The target is a MoaD/ThiS family protein from a Thorarchaeota archaeon.

Target sequence: MRVQVKLYATLREYAAPDNEIGASFEVQLIGNALEDLFKQLGFGMERAKIVMINGGSVVDLSTQLNEDDLVLIFPPVGGGVV

Starting antibody Fv, with heavy chain (HC) and light chain (LC) each numbered sequentially: VH: QVQLVQSGAEVKKPGSSVKVSCKASGGTLSDDAISWVRQAPGQGLEWMGWIIPDVGIANYAQKFQGRVIITADESSNTAYMELNSLKSEDTAVYYCAKLALDYDSSRKRWLSFAFGIWGQGTMVTVSS VL: DIVLTQTPLSLPVSLGDQASISCRSSQSHVHSNGNTLLHWYLQKPGQSPKLLIYKVSNRFSGVPDRFSGSGSGTDFTLKISRVEAEDLGVYFCSQADRELYLTFGAGTKLELK

In silico complex, binder last:
């Protein structure tokens, strides 16, 4: 399925190679869960402080994704490893 | 319940800047988006931008891009909106608003899509 | 880019009347998950806006059941089954996009005849 992803701050290093700052990029997702998306993006869910799907906060990382969902992913404040 | 208390009214000259504060009490500011909305006298509501205090990331309405700076200080539980290069048409009441979570017990999910908690407003008057 | 058009801009009523306020969006924001971020607010004179209805039809906590919202696609309606004095003021529809960018309608003033 296709989903749109927007990565914020330090997570932008995992964006598509030609993705512009402030733009979303398409992921051809293998699977259908939010955790499948993280695996395919190449970083663990511990790097995401806040996840929003189509303007709604997500509390369950096993949440199913749908075609053309917009997924916003925000890292922890400060950007460091903790 | 969370309450939002804003700083007092201000009178400014054209070309100056204003910084309005929005302090949360009875809860934390940091876990949901805070929007800033203004209302000129006798006019409708105009969205300026939002911040997610927990991550320090702000987004702005295109009209205000380059003139508005929205920040948050988690340690003081306070959000700020700074509007630069003031003009007489910036005379308005400025509101902060927080997403209101409404837990749906039948779905066991939080519904956090609407700004349901509003500050009392801050009148900013720009006159020469 | 999104424009919300409210009609009417002024709605004179008598107490006890049914009132109906329309909001038309220039674009649909219904996605495959069914979310439509169309909300209704009431602003009484000298007060902050108060949330009445969120996501088209859900009454916010403490809102009387005489308020109802409906609609789909680009056309949305707020209804008041029997207007009371505390219902007078300006009603705004609001639409958020998937990144919480907000647009407000111009407002509908509900006032006594």
């Amino acid at each position: 399925m296709r989903v749109q992803v927007k990565l914020y701050a330090t997570l932008r290093e995992y964006a598509a190679p030609d993705n512009e700052i402030g733009a979303s990029f398409e992921v051809q997702l293998i699977g259908n869960a939010l955790e499948d998306l993280f695996k395919q993006l190449g970083f663990g869910m511990e790097r995401a402080k806040i996840v929003m799907i189509n303007g709604g906060s997500v509390v369950d990382l096993s949440t199913q994704l749908n075609e053309d969902d917009l997924v916003l992913i925000f890292p922890p404040v400060g950007g460091g490893v903790v | 319940q969370v309450q939002l208390v804003q700083s007092g009214a201000e009178v400014k000259k054209p070309g100056s800047s204003v910084k309005v504060s929005c302090k949360a009490s009875g809860g934390t500011l940091s876990d949901d988006a805070i929007s800033w909305v203004r209302q000129a006298p006798g006019q409708g509501l105009e969205w300026m931008g939002w911040i997610i205090p927990d991550v320090g990331i702000a987004n702005y309405a295109q009209k205000f891009q380059g003139r508005v700076i929205i920040t948050a200080d988690e340690s003081s539980n306070t959000a700020y909106m700074e509007l630069n290069s003031l003009k007489s048409e910036d005379t308005a009441v400025y509101y902060c608003a927080k997403l209101a979570l409404d837990y749906d017990s039948s779905r066991k999910r939080w519904l956090s899509f609407a700004f349901g908690i509003w500050g009392q407003g801050t009148m900013v008057t720009v006159s020469s | 880019d999104i424009v919300l058009t409210q009609t009417p801009l002024s709605l004179p009523v008598s107490l006890g009347d049914q009132a109906s306020i329309s909001c038309r969006s220039s674009q649909s924001h219904v996605h495959s998950n069914g979310n439509t971020l169309l909300h209704w607010y009431l602003q009484k004179p000298g007060q902050s806006p108060k949330l009445l209805i969120y996501k088209v039809s859900n009454r916010f906590s403490g809102v009387p059941d005489r308020f109802s919202g409906s609609g789909s696609g680009t056309d949305f309606t707020l209804k008041i089954s029997r207007v009371e004095a505390e219902d007078l003021g300006v009603y705004f529809c609001s639409q958020a996009d998937r990144e919480l960018y907000l647009t407000f309608g111009a407002g509908t003033k509900l006032e006594l005849k």

All structures and binding effects described here are computed predictions, not measurements.

Design 1 applies HC D32H + HC F113N + LC R98T to the starting antibody and is expected to be a weaker binder. The mutations remove two charges and an aromatic ring across CDR-H1, H3 and L3. Neither antibody can be placed reliably on the target, so contacts cannot explain the drop. The start remains the working design.

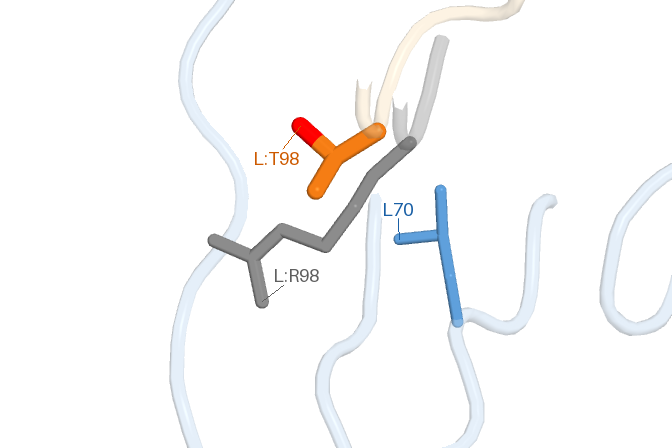
LC R98T near target L70, with the old binder overlaid on the new pose, the old side chain gray, the new one orange and the target residue blue. Dashes in these pictures mark polar contacts in a single prediction; the text follows the consensus of the predictions, so the two can differ.

With HC D31N + HC D54L + HC S112L, design 2 is expected to bind about as well as the start. It neutralizes two acids and puts leucines in CDR-H2 and H3, but the binding mode stays uncertain, and the mutations are dropped.

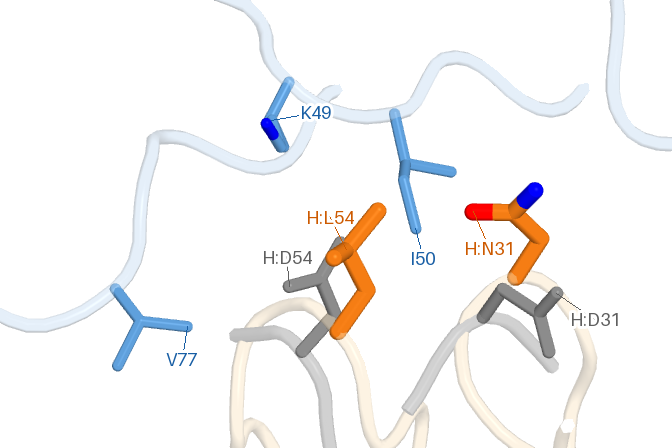
HC D54L and HC D31N, with target K49, I50 and V77.

LC R98I, alone in design 3, leaves predicted binding about the same. Exchanging this CDR-L3 charge for a branched hydrocarbon does not produce a well-defined complex, so the working design is unchanged.

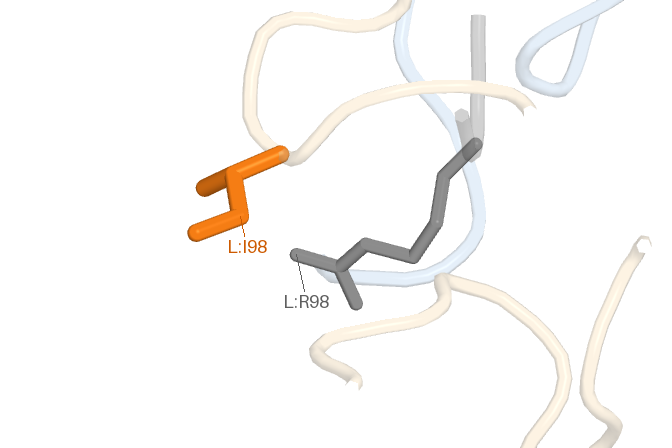
LC R98I, with the old binder overlaid on the new pose and no target residue near enough to draw.

Design 4, HC P53K + HC V55S + LC R98A, is expected to be a weaker binder. CDR-H2 gives up a rigid proline and a hydrophobic valine, and CDR-L3 loses its arginine. Without a trustworthy pose, the cause stays open.

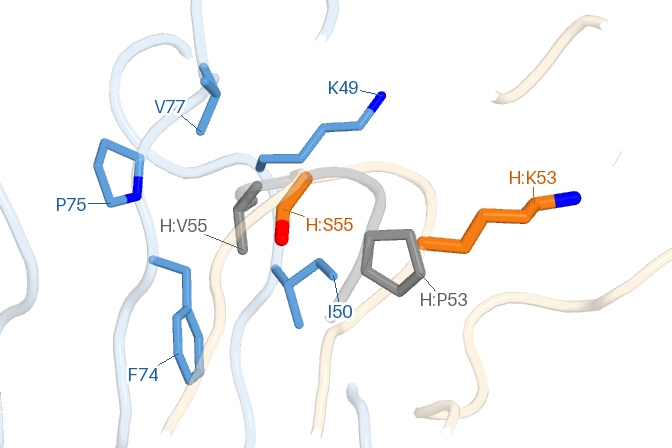
HC V55S and HC P53K, with target K49, I50, F74, P75 and V77.

Design 5 introduces HC G56D + HC R109Y + HC W110R and is expected to be a much stronger binder. A defined pose now emerges. In CDR-H3, HC Y109 lies against target I53, G56 and V58, a largely nonpolar patch suited to a ring. HC R110 only grazes target S57, and HC D56 in CDR-H2 just reaches target V77. The tyrosine makes the most evident contact, but no mutation can be credited separately. All three enter the working design.

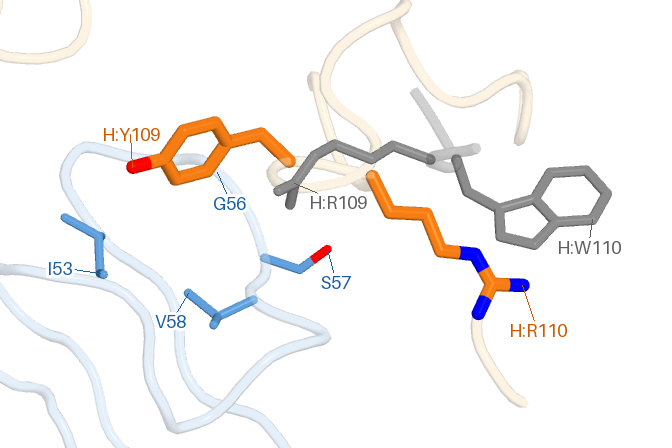
HC R109Y and HC W110R, with target I53, G56, S57 and V58 and the old binder overlaid on the new pose.

From HC D56N, design 6, a weaker binder is expected. Asparagine sits more snugly against target V77 than aspartate does, yet in CDR-L1, LC S32 loses its contact with target N66 and its hydrogen bond to target D69. The two side chains are nearly the same size, so the charge may influence how the whole antibody sits. HC D56 stays.

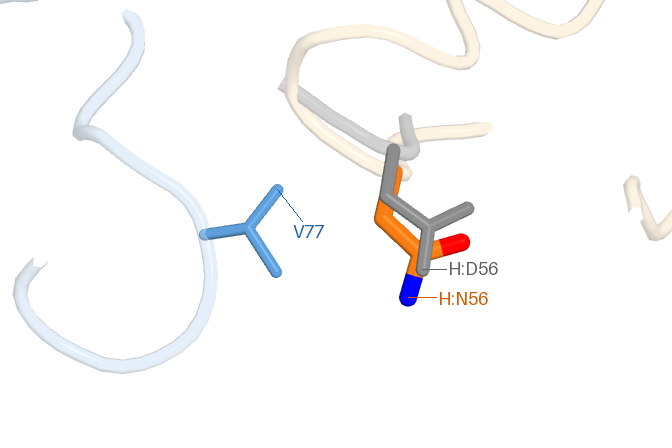
HC D56N beside target V77.

Design 7 combines HC D32S + HC S112A + LC N33D and is expected to be a much weaker binder. The pose becomes unreliable. Neither HC residue has a steady target contact in the working design, while LC N33 lightly touches target I53 and N54. An acid may be poorly tolerated there, though the HC mutations could also alter loop shape.

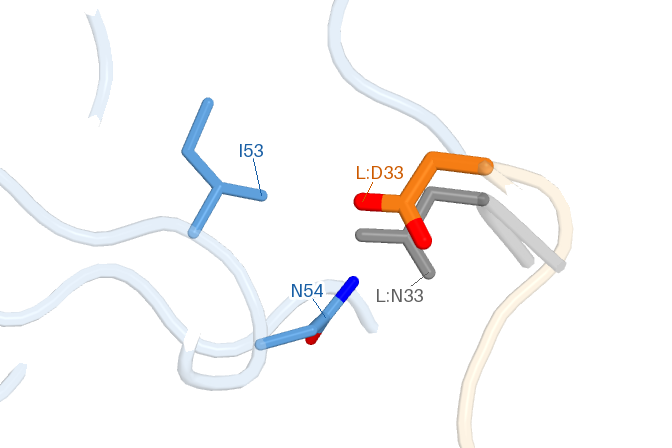
LC N33D, with target I53 and N54.

HC I52L + HC Y103L + LC E99Y, design 8, is expected to give a weaker binder. Leucine at HC 52 still meets target F74, and tyrosine at LC 99 still meets target L70. The losses lie in CDR-H3: HC L103 lacks the tyrosine's contact with target V59, and HC Y109 leaves target G56. Looser packing of this loop is a plausible cause.

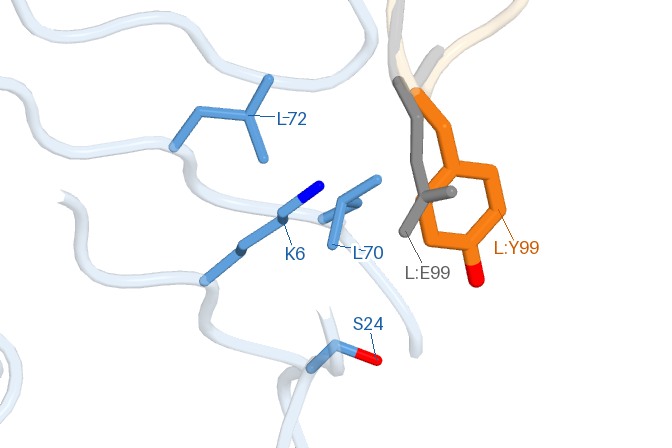
LC E99Y, with target K6, S24, L70 and L72.

Design 9 carries HC I52Y + HC R110N + LC L100E, and a much weaker binder is expected. No dependable pose remains. In the working design, LC L100 rests on target M52, G55 and L72, a hydrophobic surface where glutamate would probably shed water without finding a charge partner. Added bulk at HC 52, beside target F74, or loss of the arginine near target S57 may contribute.

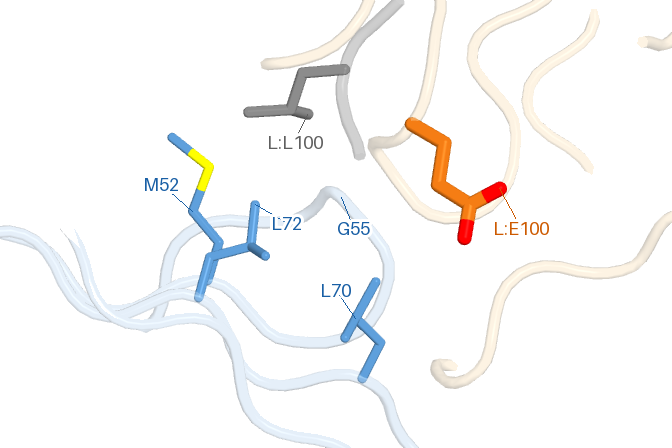
LC L100E overlaid on the earlier pose, with target M52, G55, L70 and L72.

Design 10, HC V55E + HC L111S + LC H31T, is expected to be a much weaker binder. Its placement is uncertain, and each mutation replaces a contact residue: HC V55 against target K49, I50 and F74, HC L111 against target M52 and S57, and LC H31 against target N54. Making two hydrophobic side chains polar likely costs packing, and the nearby target lysine does not appear to compensate.

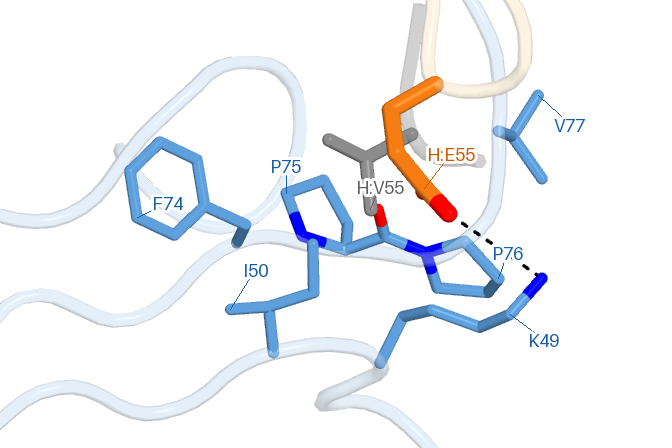
HC V55E, with target K49, I50, F74, P75, P76 and V77.

With HC Y109T + LC S32G + LC L37N, design 11 is expected to be a stronger binder. Where LC L37 simply rests against target G55, asparagine hydrogen bonds to its backbone. Glycine has no side chain to shield that backbone, making an amide a natural partner. HC L111 also gains contact with target I50, and LC N35 with target G56.

These gains seem to outweigh several losses. HC T109 keeps none of the tyrosine's steady contacts, HC Y103 leaves target V59, and LC G32, which only skims target N54 and N66, lacks serine's hydrogen bonds to target N54 and D69. All three mutations pass into the working design.

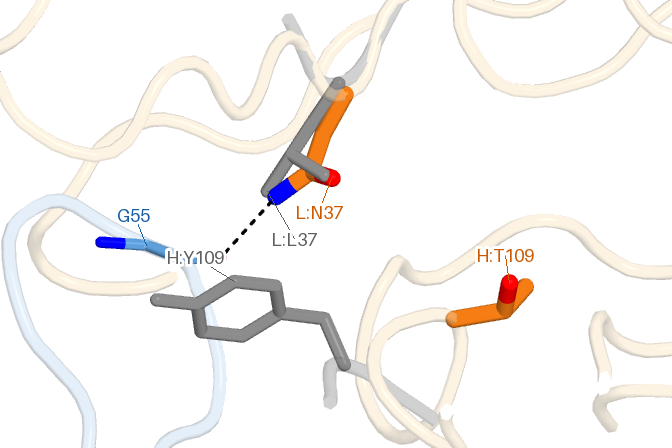
HC Y109T and LC L37N, with target G55 and the old binder overlaid on the new pose.

Design 12 makes the single mutation HC L101Y and is expected to be a much weaker binder. Neither side chain at this CDR-H3 position steadily touches the target. Yet HC I52 comes away from target F74 and HC L111 from target I50, while LC L100 gains target G55. The larger ring probably displaces neighboring loops, suggesting that a residue can support an interface without touching the target.

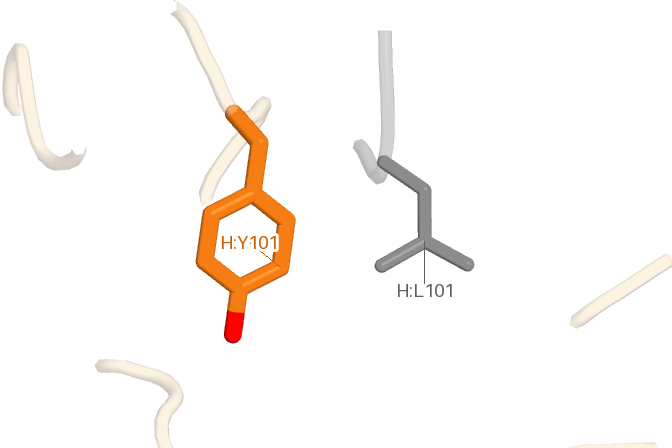
HC L101Y, with the old binder overlaid on the new pose and no target residue within drawing range.

For design 13, HC W50V + LC H31Q + LC L100M, the expectation is a much weaker binder. Valine loses the tryptophan's contact with target F74, and glutamine loses the histidine's contact with target N54. Methionine keeps target M52 and L72 and adds F74. The pose shifts, bringing HC F113 onto target M52 but separating HC I52 from target F74 and LC N35 from target G56, and breaking the HC R110 backbone hydrogen bond to target S57. One or both lost rings may help hold the antibody in register.

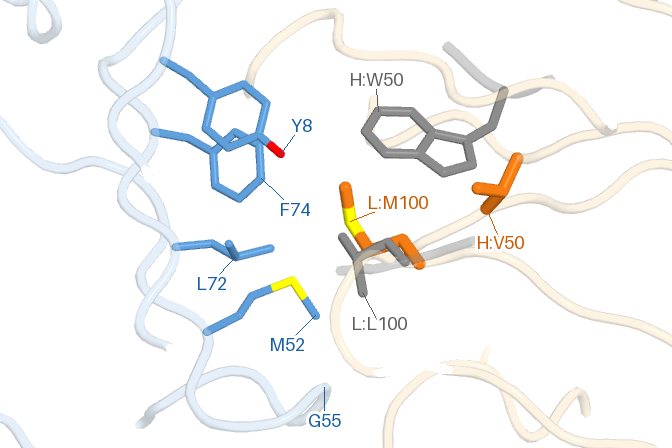
LC L100M and HC W50V, with target Y8, M52, G55, L72 and F74.

Design 14, HC R110D + HC L111I + LC R98F, is expected to be a much weaker binder. The complex is no longer well defined. In the working design, LC R98 lies along target L70 and hydrogen bonds to target N54 and the backbone of target D68, bonds a phenylalanine side chain cannot make. Charge reversal at HC 110, by target S57, and altered branching at HC 111, against target I50 and M52, could share the blame.

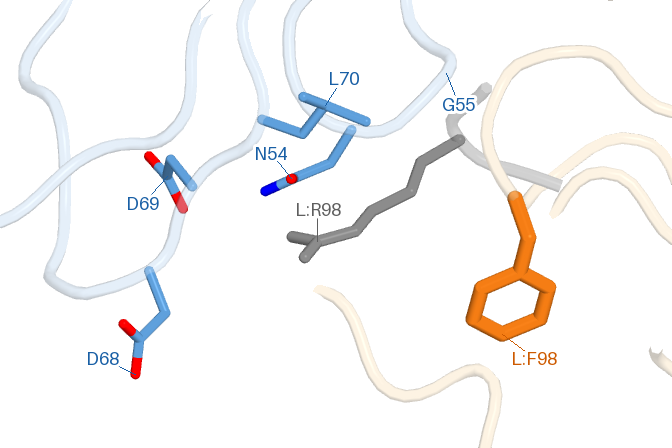
LC R98F overlaid on the earlier pose, with target N54, G55, D68, D69 and L70.

HC L101N + HC T109R + HC R110E make up design 15, expected to be a weaker binder. HC 109, previously without steady contact, now brings a positive charge near target K49, which may repel it. HC E110 loses the backbone hydrogen bond to target S57, although HC L111 picks one up. HC 101 still has no steady contact. LC H31 gains target G55 and G56, but HC I52 leaves target F74 and LC N35 leaves target G56.

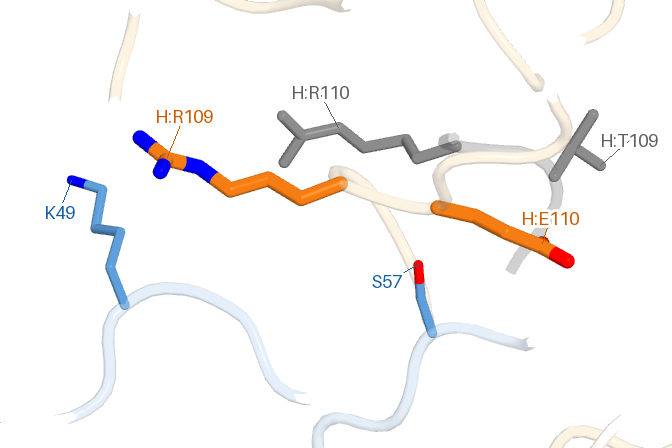
HC R110E and HC T109R, with target K49 and S57.

Design 16 brings HC V55L + HC I57L + LC R98T and is expected to be a much weaker binder. It has no reliable pose. The working design fits HC V55 against target K49, I50 and F74, and HC I57 against target Y8 and F74. Leucine preserves their hydrophobicity but changes their shape, and threonine is probably too short for the hydrogen bonds of LC R98. Either effect could matter.

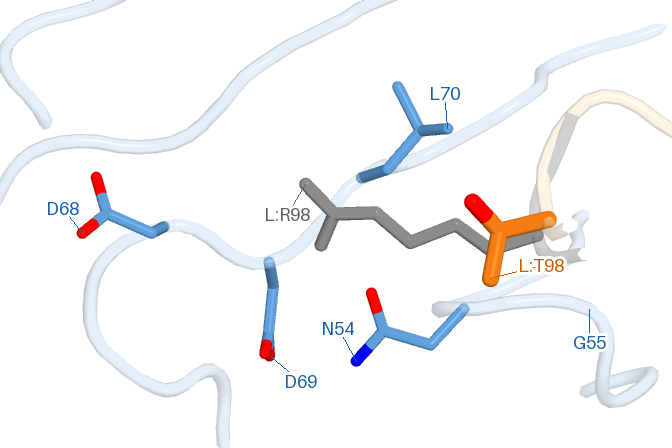
LC R98T, with target N54, G55, D68, D69 and L70.

From HC D56N + HC R110K + LC L100F, design 17, a much weaker binder is expected. Local contacts hardly explain it. HC N56 still grazes target V77, HC K110 keeps a backbone hydrogen bond to target S57 and adds target V59, and LC F100 covers target G55 as well as M52 and L72. However, LC H31 loses target N54 and LC N35 loses target G56. CDR-L1 also loses contacts with HC D56N alone, so that mutation may account for part of the drop.

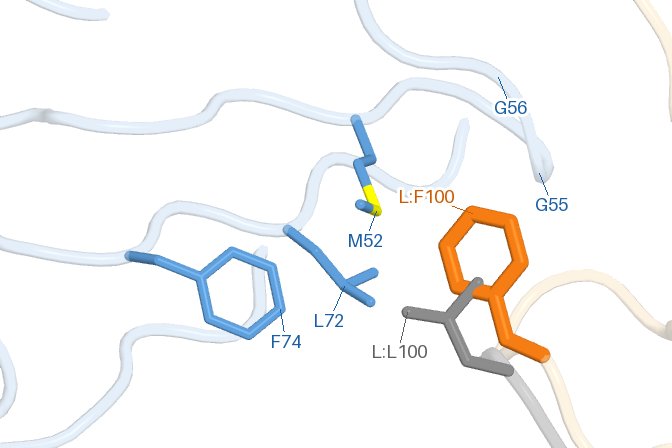
LC L100F, with target M52, G55, G56, L72 and F74.

Design 18 makes the reversion LC G32S and is expected to be a stronger binder. Whereas glycine only skims target N54 and N66, serine rests against target N66 and hydrogen bonds to target D69, a good partner for a hydroxyl. Nearby, LC N35 trades its contact with target G56 for hydrogen bonds to the backbone of target N54 and G55. Serine is kept. Its benefit suggests that design 11 improves despite LC S32G, through one or both of its other mutations.

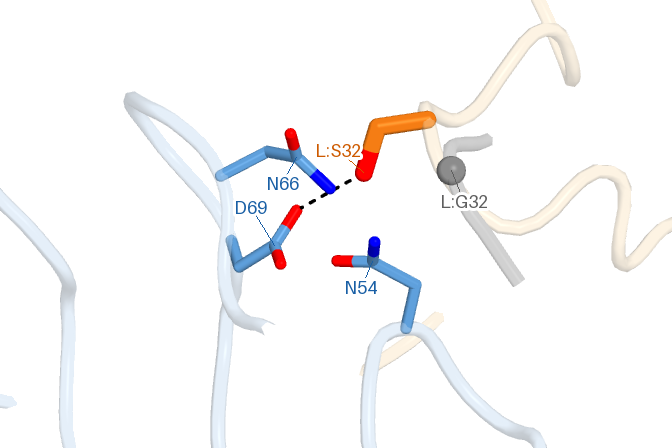
LC G32S, with target N54, N66 and D69.

Design 18 is the best overall and is expected to be a much stronger binder than the start, with a confidently modelled interface. Its net mutations are HC G56D + HC R109T + HC W110R + LC L37N.

Final sequence: VH: QVQLVQSGAEVKKPGSSVKVSCKASGGTLSDDAISWVRQAPGQGLEWMGWIIPDVDIANYAQKFQGRVIITADESSNTAYMELNSLKSEDTAVYYCAKLALDYDSSRKTRLSFAFGIWGQGTMVTVSS VL: DIVLTQTPLSLPVSLGDQASISCRSSQSHVHSNGNTNLHWYLQKPGQSPKLLIYKVSNRFSGVPDRFSGSGSGTDFTLKISRVEAEDLGVYFCSQADRELYLTFGAGTKLELK

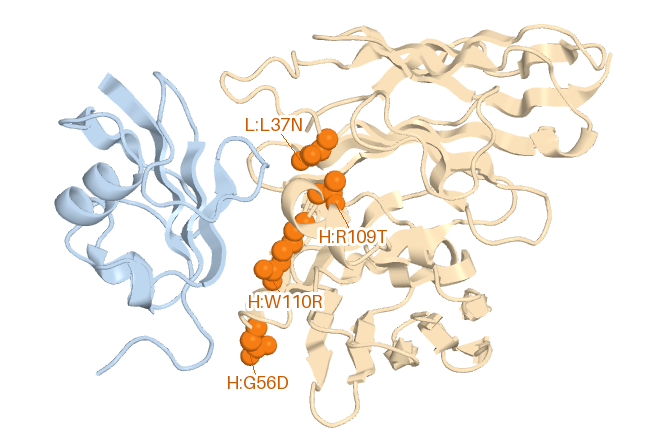
The final complex, with the target pale blue, the binder pale orange and side chains that differ from the start as orange spheres.

The predictions favor close hydrophobic cover of the target's strands. HC W50, I52, V55 and I57 surround target F74, while HC L111 covers target I50 and M52, and LC L100 covers target M52 and L72. An aromatic ring at HC 50 and the existing aliphatic shapes at the other positions appear preferred, although the evidence comes from combined mutations.

Around target N54, G55 and the loop from N66 to D69, the predictions favor hydrogen-bonding side chains: asparagines at LC 33, 35 and 37 for the target backbone, a long arginine at LC 98, and serine at LC 32. LC H31 adds a ring against target N54, and the backbone of HC R110 bonds to target S57. Single mutations give the firmest preferences: serine over glycine at LC 32, aspartate over asparagine at HC 56, and leucine over tyrosine at HC 101.

The changes to avoid, on these predictions, are charged or polar replacements in the hydrophobic patch, a positive charge near target K49, extra bulk at HC 101, and mutations that gain a local contact while loosening CDR-L1 or the packing around target F74.